# Shaping an antibody against a Tox-URI2 domain-containing protein

One arginine stands out on this target: it reaches from a strand to hydrogen bond with the backbone of the starting antibody's first heavy-chain binding loop. A helix and a loop bearing glutamates lie nearby. The target is a Tox-URI2 domain-containing protein, possibly just one domain of it. All structures and outcomes here are computed predictions, with no measured affinities behind them.

Target sequence: MLRQRSKIRVSLDDKPAEGYSLRDSETGEVQKYGETTRGERRFGTQKRYSKKYMKENKVDYQKEATGTKKEMHEWQHQKIREYKKVNGRRPPKNKNDY

Starting antibody Fv: VH: QVQLQQPGTDLVKPGASVKLSCKASGYSFTIFVMHWVKQRPGQGLEWIGNINPGRGKTNQNEKFKNKATLTVDKSSSTAYMHLSSLTSEDSAVYYCAILPYPPSYWGQGTTLTVSS VL: DIVMTQSQKFMSTSVGDRVSVTCKASQNSKKKIAWYQQKPGQSPKALIYSASTRRSGVPDRFTGSGSGTDFTLTISDVQSEDLTEYFCEQVKRYRRTFGGGTKLEIK

Co-folded model of the target and the binder:
Amino acid sequence: MLRQRSKIRVSLDDKPAEGYSLRDSETGEVQKYGETTRGERRFGTQKRYSKKYMKENKVDYQKEATGTKKEMHEWQHQKIREYKKVNGRRPPKNKNDY
Amino acid sequence: QVQLQQPGTDLVKPGASVKLSCKASGYSFTIFVMHWVKQRPGQGLEWIGNINPGRGKTNQNEKFKNKATLTVDKSSSTAYMHLSSLTSEDSAVYYCAILPYPPSYWGQGTTLTVSS
Amino acid sequence: DIVMTQSQKFMSTSVGDRVSVTCKASQNSKKKIAWYQQKPGQSPKALIYSASTRRSGVPDRFTGSGSGTDFTLTISDVQSEDLTEYFCEQVKRYRRTFGGGTKLEIK
């Protein structure tokens, strides 16, 4: 058995992921922190949100971190809590701290 | 506690350039857009521009387009503003600030004096 | 750009008085206005956001009002430490703009 087959059985928590923010297109301020395992399009363009969604919500996607799914989930929670500590409330599009 | 540390003073000659620094602490540097504001003695506040510290994307007041260049160093959590071709009109206090809606946090300001 | 105008550069008042500082936006800014206090030699301190919401720790004597283009900061029961300068700011656009300031002076 080759080392390549053992890599196929990587747990969901070990999958590559990225952490991101959605930021107001006008002000640049954070509207949401998130993470995704969906990867990127050609030339690094994000795959998490449609162009329609981005235009309607007037947000820009900003890649902020990379790591495993587990790491990015923890990163997301940390960012939401840090934002709340400074700003007194969660980012407008984050419904909870977790 | 959120802190934005700026050097208190800088003295430069006309025609020179200067790089003003703003070291952030007490929060994760990439969360908030960093703003720069000019205040001449006895006058009001004039917005110079801002920088998104995660991407380095800037927005600038057209008045300062050829005067100021905004950068960041994420590893040191420091924002920079480079001012070129200095004249007496550039003598002012320069603030860095995070201006999220609703709160704001300001540095103490750097007093820049352009004098022969 | 949204131009912010504070028509009064100086206003005379006394401790215990009620004073109103006005600010006019050149465009409808909804409630996306902040008010700042600046003491000599210090950086600006935010008092009011969203036109009327006091920032935590700001005394009740500071109230903000208005929407659209006309905004007011009212200071009731003026204290000696309030005799300083006040600025409005529009936060609707990424290009922030400030009023020219209003200095409150002792009568």

Numbering runs sequentially along each chain. Each variant is made from, and compared with, the best design so far, called the template.

## The heavy-chain loops at the target helix

Heavy-chain P100, in CDR-H3, only grazes target E29 and N87, so what does P100G do? The variant ranks far worse, and no reliable binding pose emerges. Proline restricts the backbone while glycine frees it, so the loop may lose a shape it needs.

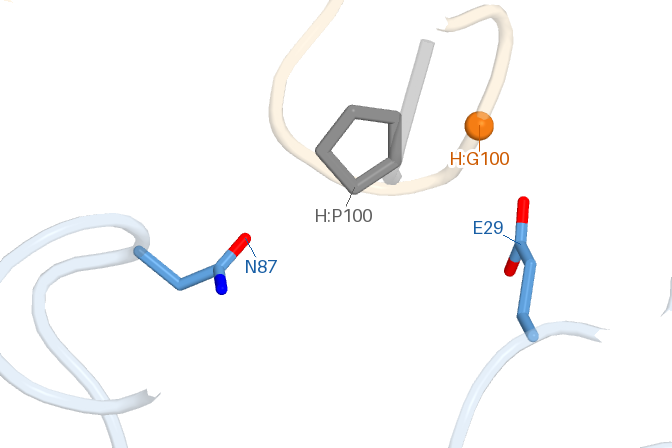
Heavy-chain P100G beside target E29 and N87, with the old side chain in gray, the new in orange and target residues in blue. Each close-up shows one of several predicted models, with close polar atoms joined by dashes; the description keeps to bonds found in a majority of the models.

How does heavy-chain I31K fare, given that this CDR-H1 isoleucine rests against target E82 and Y83 and hydrogen bonds through its backbone to target R23? The modelled interface deteriorates sharply, leaving the antibody's position uncertain. Lysine could pair with a glutamate, but probably cannot replace the compact, nonpolar packing of isoleucine.

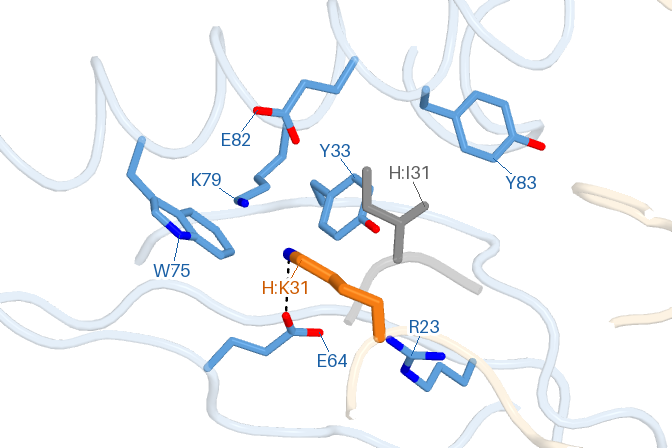
Heavy-chain I31K among target residues including R23, E82 and Y83.

What about heavy-chain P103I, which replaces a CDR-H3 proline lying against target N87? The ranking hardly moves, and the template stays. Isoleucine makes the same contact, suggesting that the proline ring is dispensable here.

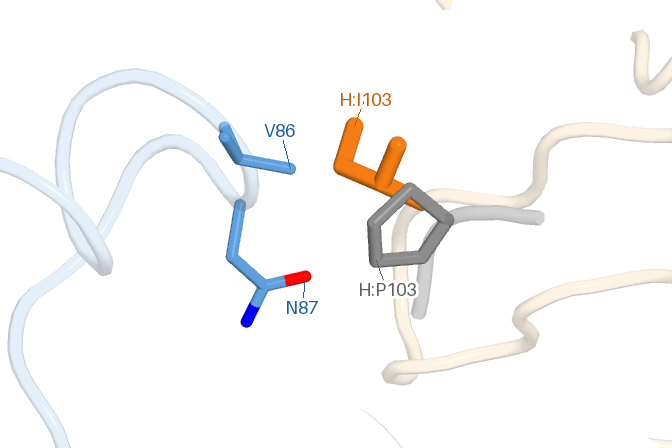
Heavy-chain P103I with target V86 and N87.

Heavy-chain F32, in CDR-H1, sits against target Y83 and V86; what happens when F32Y adds a hydroxyl? This variant ranks far worse and cannot be placed with confidence. The polar group may lack room or a hydrogen-bond partner in this largely nonpolar contact.

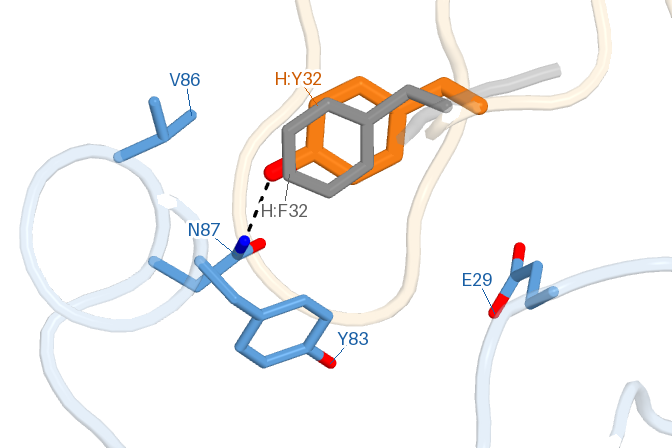
Heavy-chain F32Y near target E29, Y83, V86 and N87.

## CDR-H2 and the neighbouring heavy-chain loops

What follows from heavy-chain G54R, at a CDR-H2 glycine that just brushes target Q62? The result ranks far worse, with no dependable pose. The loop may need glycine's small size or its access to unusual backbone angles.

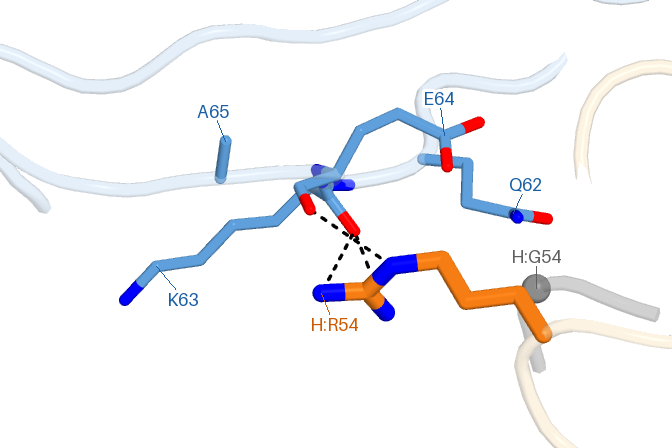
Heavy-chain G54R facing target Q62, K63, E64 and A65.

Next door, heavy-chain R55 leans on target Q62; how does R55N compare? The modelled interface improves, and this variant becomes the template. Asparagine keeps the packing and adds a hydrogen bond to target Q62, so a short, neutral amide seems well matched to that glutamine. Elsewhere, the backbone of heavy-chain P102 gains a hydrogen bond to target N87, while heavy-chain Y105 loses its contacts with target V86.

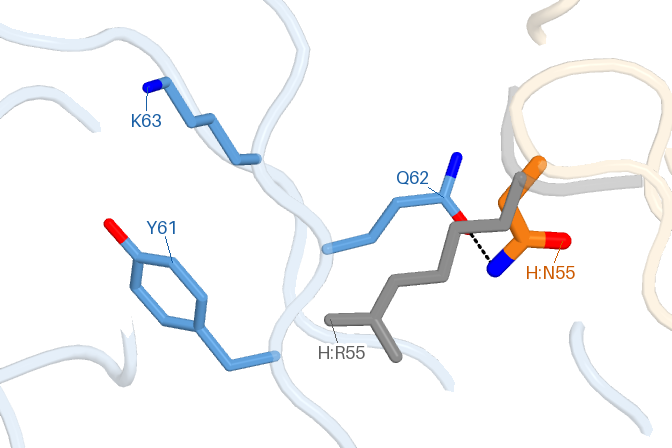
Heavy-chain R55N beside target Y61, Q62 and K63.

Back in CDR-H3, what does heavy-chain P100V do where proline skims target E29 and N87? It ranks worse. Valine settles against target N87, and heavy-chain Y105 recovers its hydrogen bond to the backbone of target V86, so the contacts do not explain the drop. Together with the glycine result, this suggests that proline matters for loop shape.

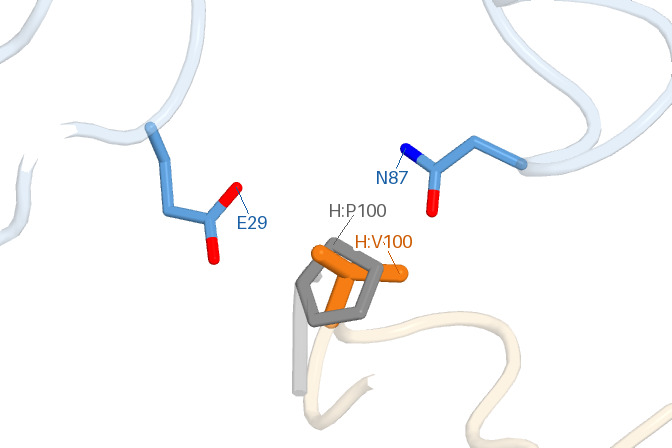
Heavy-chain P100V with target E29 and N87.

With heavy-chain N55 now beside it, how does heavy-chain G54R fare in place of glycine's faint contact with target Q62? Again it ranks far worse. This time arginine lies against target Q62 and E64, forms a salt bridge with the latter and hydrogen bonds to the backbone of target K63. However, heavy-chain N55 loses its packing against target Q62, and heavy-chain P102 its bond to target N87. Fitting in the arginine may cost more than its contacts return.

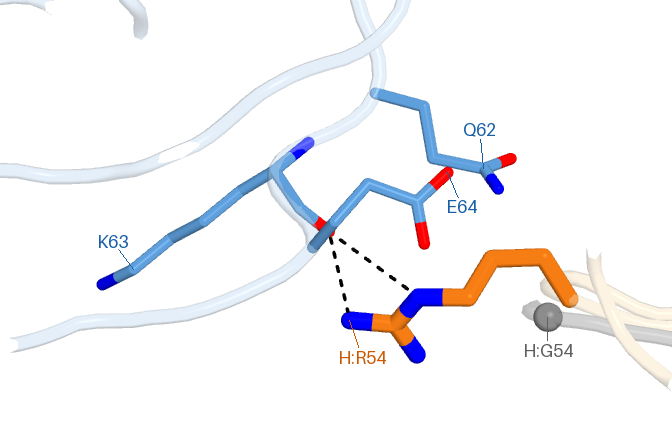
Heavy-chain G54R alongside target Q62, K63 and E64.

Heavy-chain Y27, in CDR-H1, makes only marginal contact with target V86, so what is the effect of Y27Q? The modelled interface deteriorates badly, and no convincing pose remains. The aromatic ring may support the fold of its own loop.

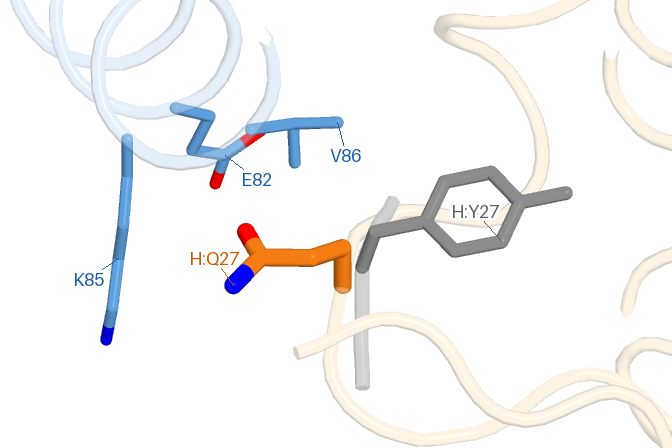
Heavy-chain Y27Q near target E82, K85 and V86.

## CDR-L3 and the heavy-chain contacts around the target loop

What does light-chain R96L do, at a CDR-L3 position with no stable target contact? It ranks far better and becomes the template. Leucine makes no lasting contact either, but the pose shifts. Heavy-chain S28 and T30 gain hydrogen bonds to target E82 and K79 respectively, and heavy-chain Y101 meets target T27. Heavy-chain V2, F32 and V33 lose their respective packing against target V86, Y83 and G28. The benefit appears indirect: this position typically lies where the antibody chains meet, and a nonpolar side chain may let their loops settle differently.

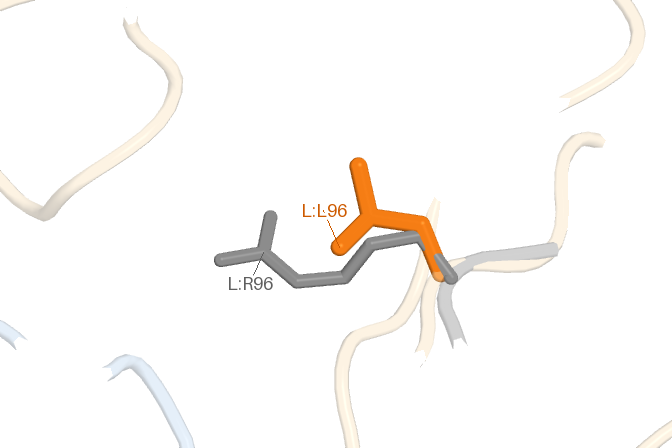
Light-chain R96L, with the old binder laid onto the new pose and no target residue near enough to draw.

Heavy-chain T30 hydrogen bonds to target K79 and, through its backbone, to target R23, while heavy-chain Y101 rests on target T27; what comes of T30K+Y101L? The pair ranks far worse. Lysine keeps the backbone bond but loses the one to target K79, leucine scarcely reaches target T27 and E29, and heavy-chain S28 no longer packs against target E82. Repulsion between the lysines is plausible, although neither substitution is tested alone.

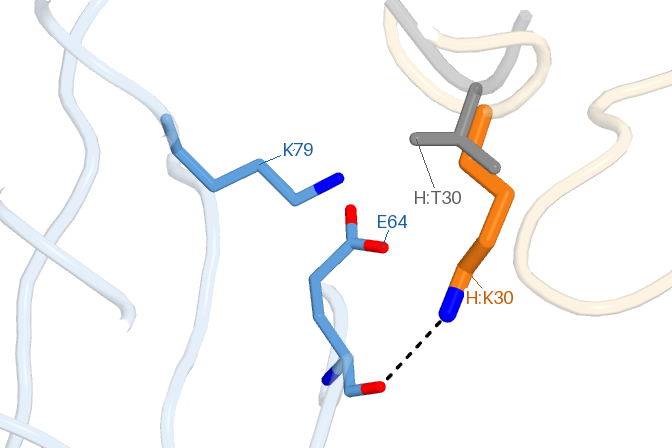
Heavy-chain T30K with target E64 and K79.

Light-chain V91 contacts target T27, while light-chain Y94 lies against target S25 and G28, hydrogen bonds to target D60 and pairs backbones with target E26; how does V91I+Y94D fare? The modelled interface deteriorates severely, and the pose becomes unreliable. Aspartate removes a broad ring and brings negative charge toward acidic residues, a likely penalty, but crowding by isoleucine cannot be excluded.

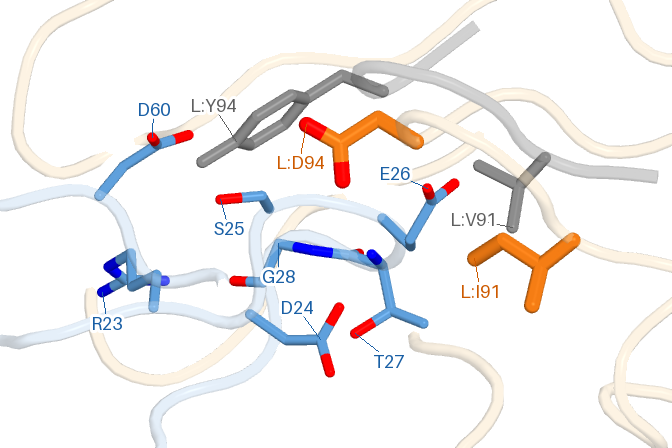
Light-chain V91I+Y94D among target residues including S25, E26, T27, G28 and D60.

What happens when heavy-chain Y101T alone replaces the ring resting on target T27? The variant ranks about level, so the template keeps tyrosine. Threonine instead contacts target E29, hydrogen bonding through both backbone and side chain. These polar contacts may offset the lost aromatic packing.

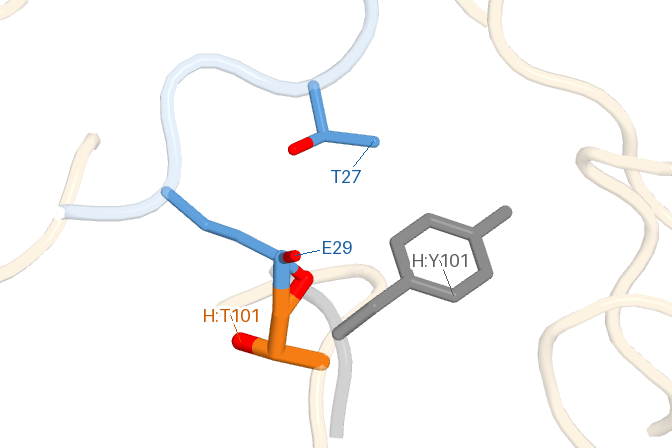
Heavy-chain Y101T beside target T27 and E29.

## CDR-H1 between helix and strands

Heavy-chain S28 hydrogen bonds to target K79 and E82 and nestles against the latter; what does S28R change? It ranks far worse. Arginine still touches target E82 but makes neither bond. The backbones of heavy-chain T30 and I31 leave target R23 for target K79 and Y33 respectively, and heavy-chain Y27 parts from target V86, although heavy-chain N52 gains a bond to target E64. The long side chain seems to push CDR-H1 out of register.

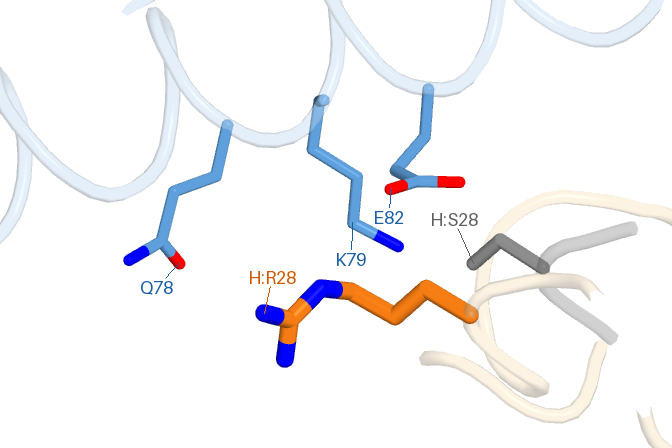
Heavy-chain S28R near target Q78, K79 and E82.

What about heavy-chain V33F+P103L, where valine only skirts target R23 and G28 and proline now hardly reaches target N87? The modelled interface improves, and both substitutions enter the template. Phenylalanine presses against target R23 and G28, while leucine makes only glancing contact with target V86 and N87. Heavy-chain N52 gains a hydrogen bond to target E64, and heavy-chain N55 trades its packing against target Q62 for hydrogen bonds to that residue and the backbone of target K63. The ring may fill spare space, but the credit belongs to the pair.

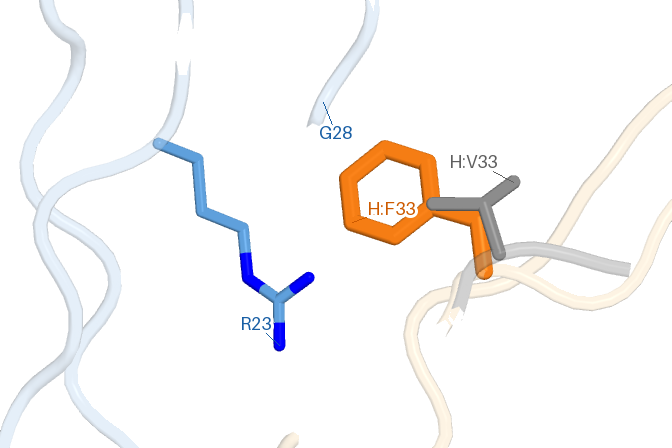
Heavy-chain V33F with target R23 and G28.

How does heavy-chain T30H compare with threonine, which bonds to target K79 and, by its backbone, to target R23? It ranks worse. Histidine keeps the backbone bond, hydrogen bonds to target Y33 and E82, and lies against target Y33 and K79. Yet the bond to target K79 disappears, as does the one from heavy-chain S28 to target E82. The larger residue may disturb a network that threonine fits more neatly.

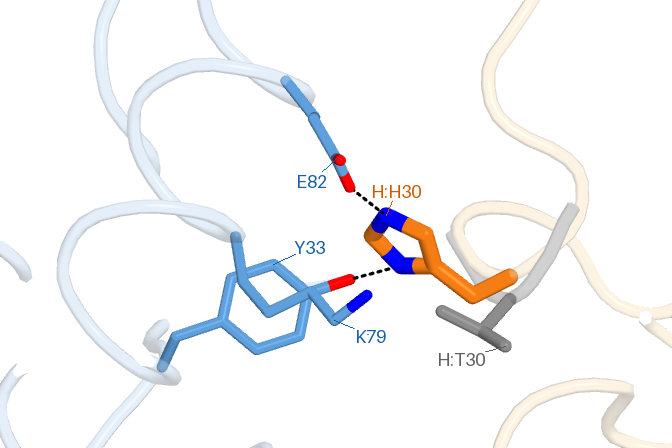
Heavy-chain T30H among target Y33, K79 and E82.

## The whole interface

The best design carries heavy-chain V33F+R55N+P103L and light-chain R96L. It ranks far better than the start, and its interface is predicted with confidence.

Final sequences: VH: QVQLQQPGTDLVKPGASVKLSCKASGYSFTIFFMHWVKQRPGQGLEWIGNINPGNGKTNQNEKFKNKATLTVDKSSSTAYMHLSSLTSEDSAVYYCAILPYPLSYWGQGTTLTVSS VL: DIVMTQSQKFMSTSVGDRVSVTCKASQNSKKKIAWYQQKPGQSPKALIYSASTRRSGVPDRFTGSGSGTDFTLTISDVQSEDLTEYFCEQVKRYRLTFGGGTKLEIK

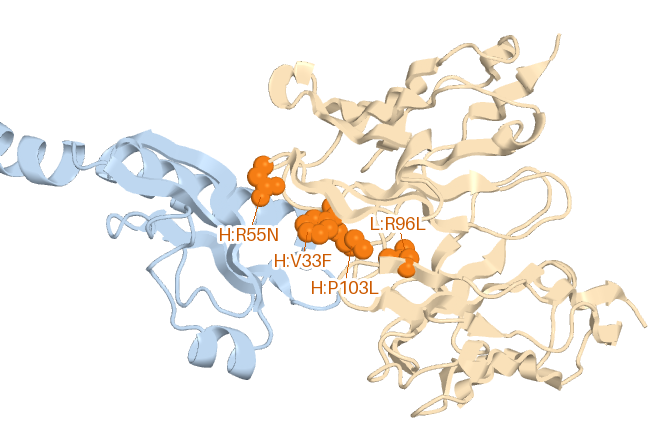
The final complex, with the target in pale blue, the binder in pale orange and side chains that differ from the start as orange spheres.

Along the target helix, the predictions favor small hydrogen-bonding side chains at heavy-chain S28 and T30, with nonpolar packing from heavy-chain Y27, I31 and F32. Target R23 is met by the CDR-H1 backbone and the ring of heavy-chain F33. At the strand bearing target Q62 and E64, the favored design offers short amides, heavy-chain N52 and N55.

Around the target loop and target D60, the modelled contacts come from basic light-chain K30, K32 and R93, nonpolar light-chain V91, and the rings of light-chain Y94 and heavy-chain Y101, though threonine serves about equally at the last. Behind these contacts, the predictions favor leucine over arginine at light-chain 96 and keeping heavy-chain G54 and P100. They disfavor long, positive side chains at the CDR-H1 positions where these were tried, a hydroxyl on heavy-chain F32, and new contacts that displace the hydrogen bonds of CDR-H1.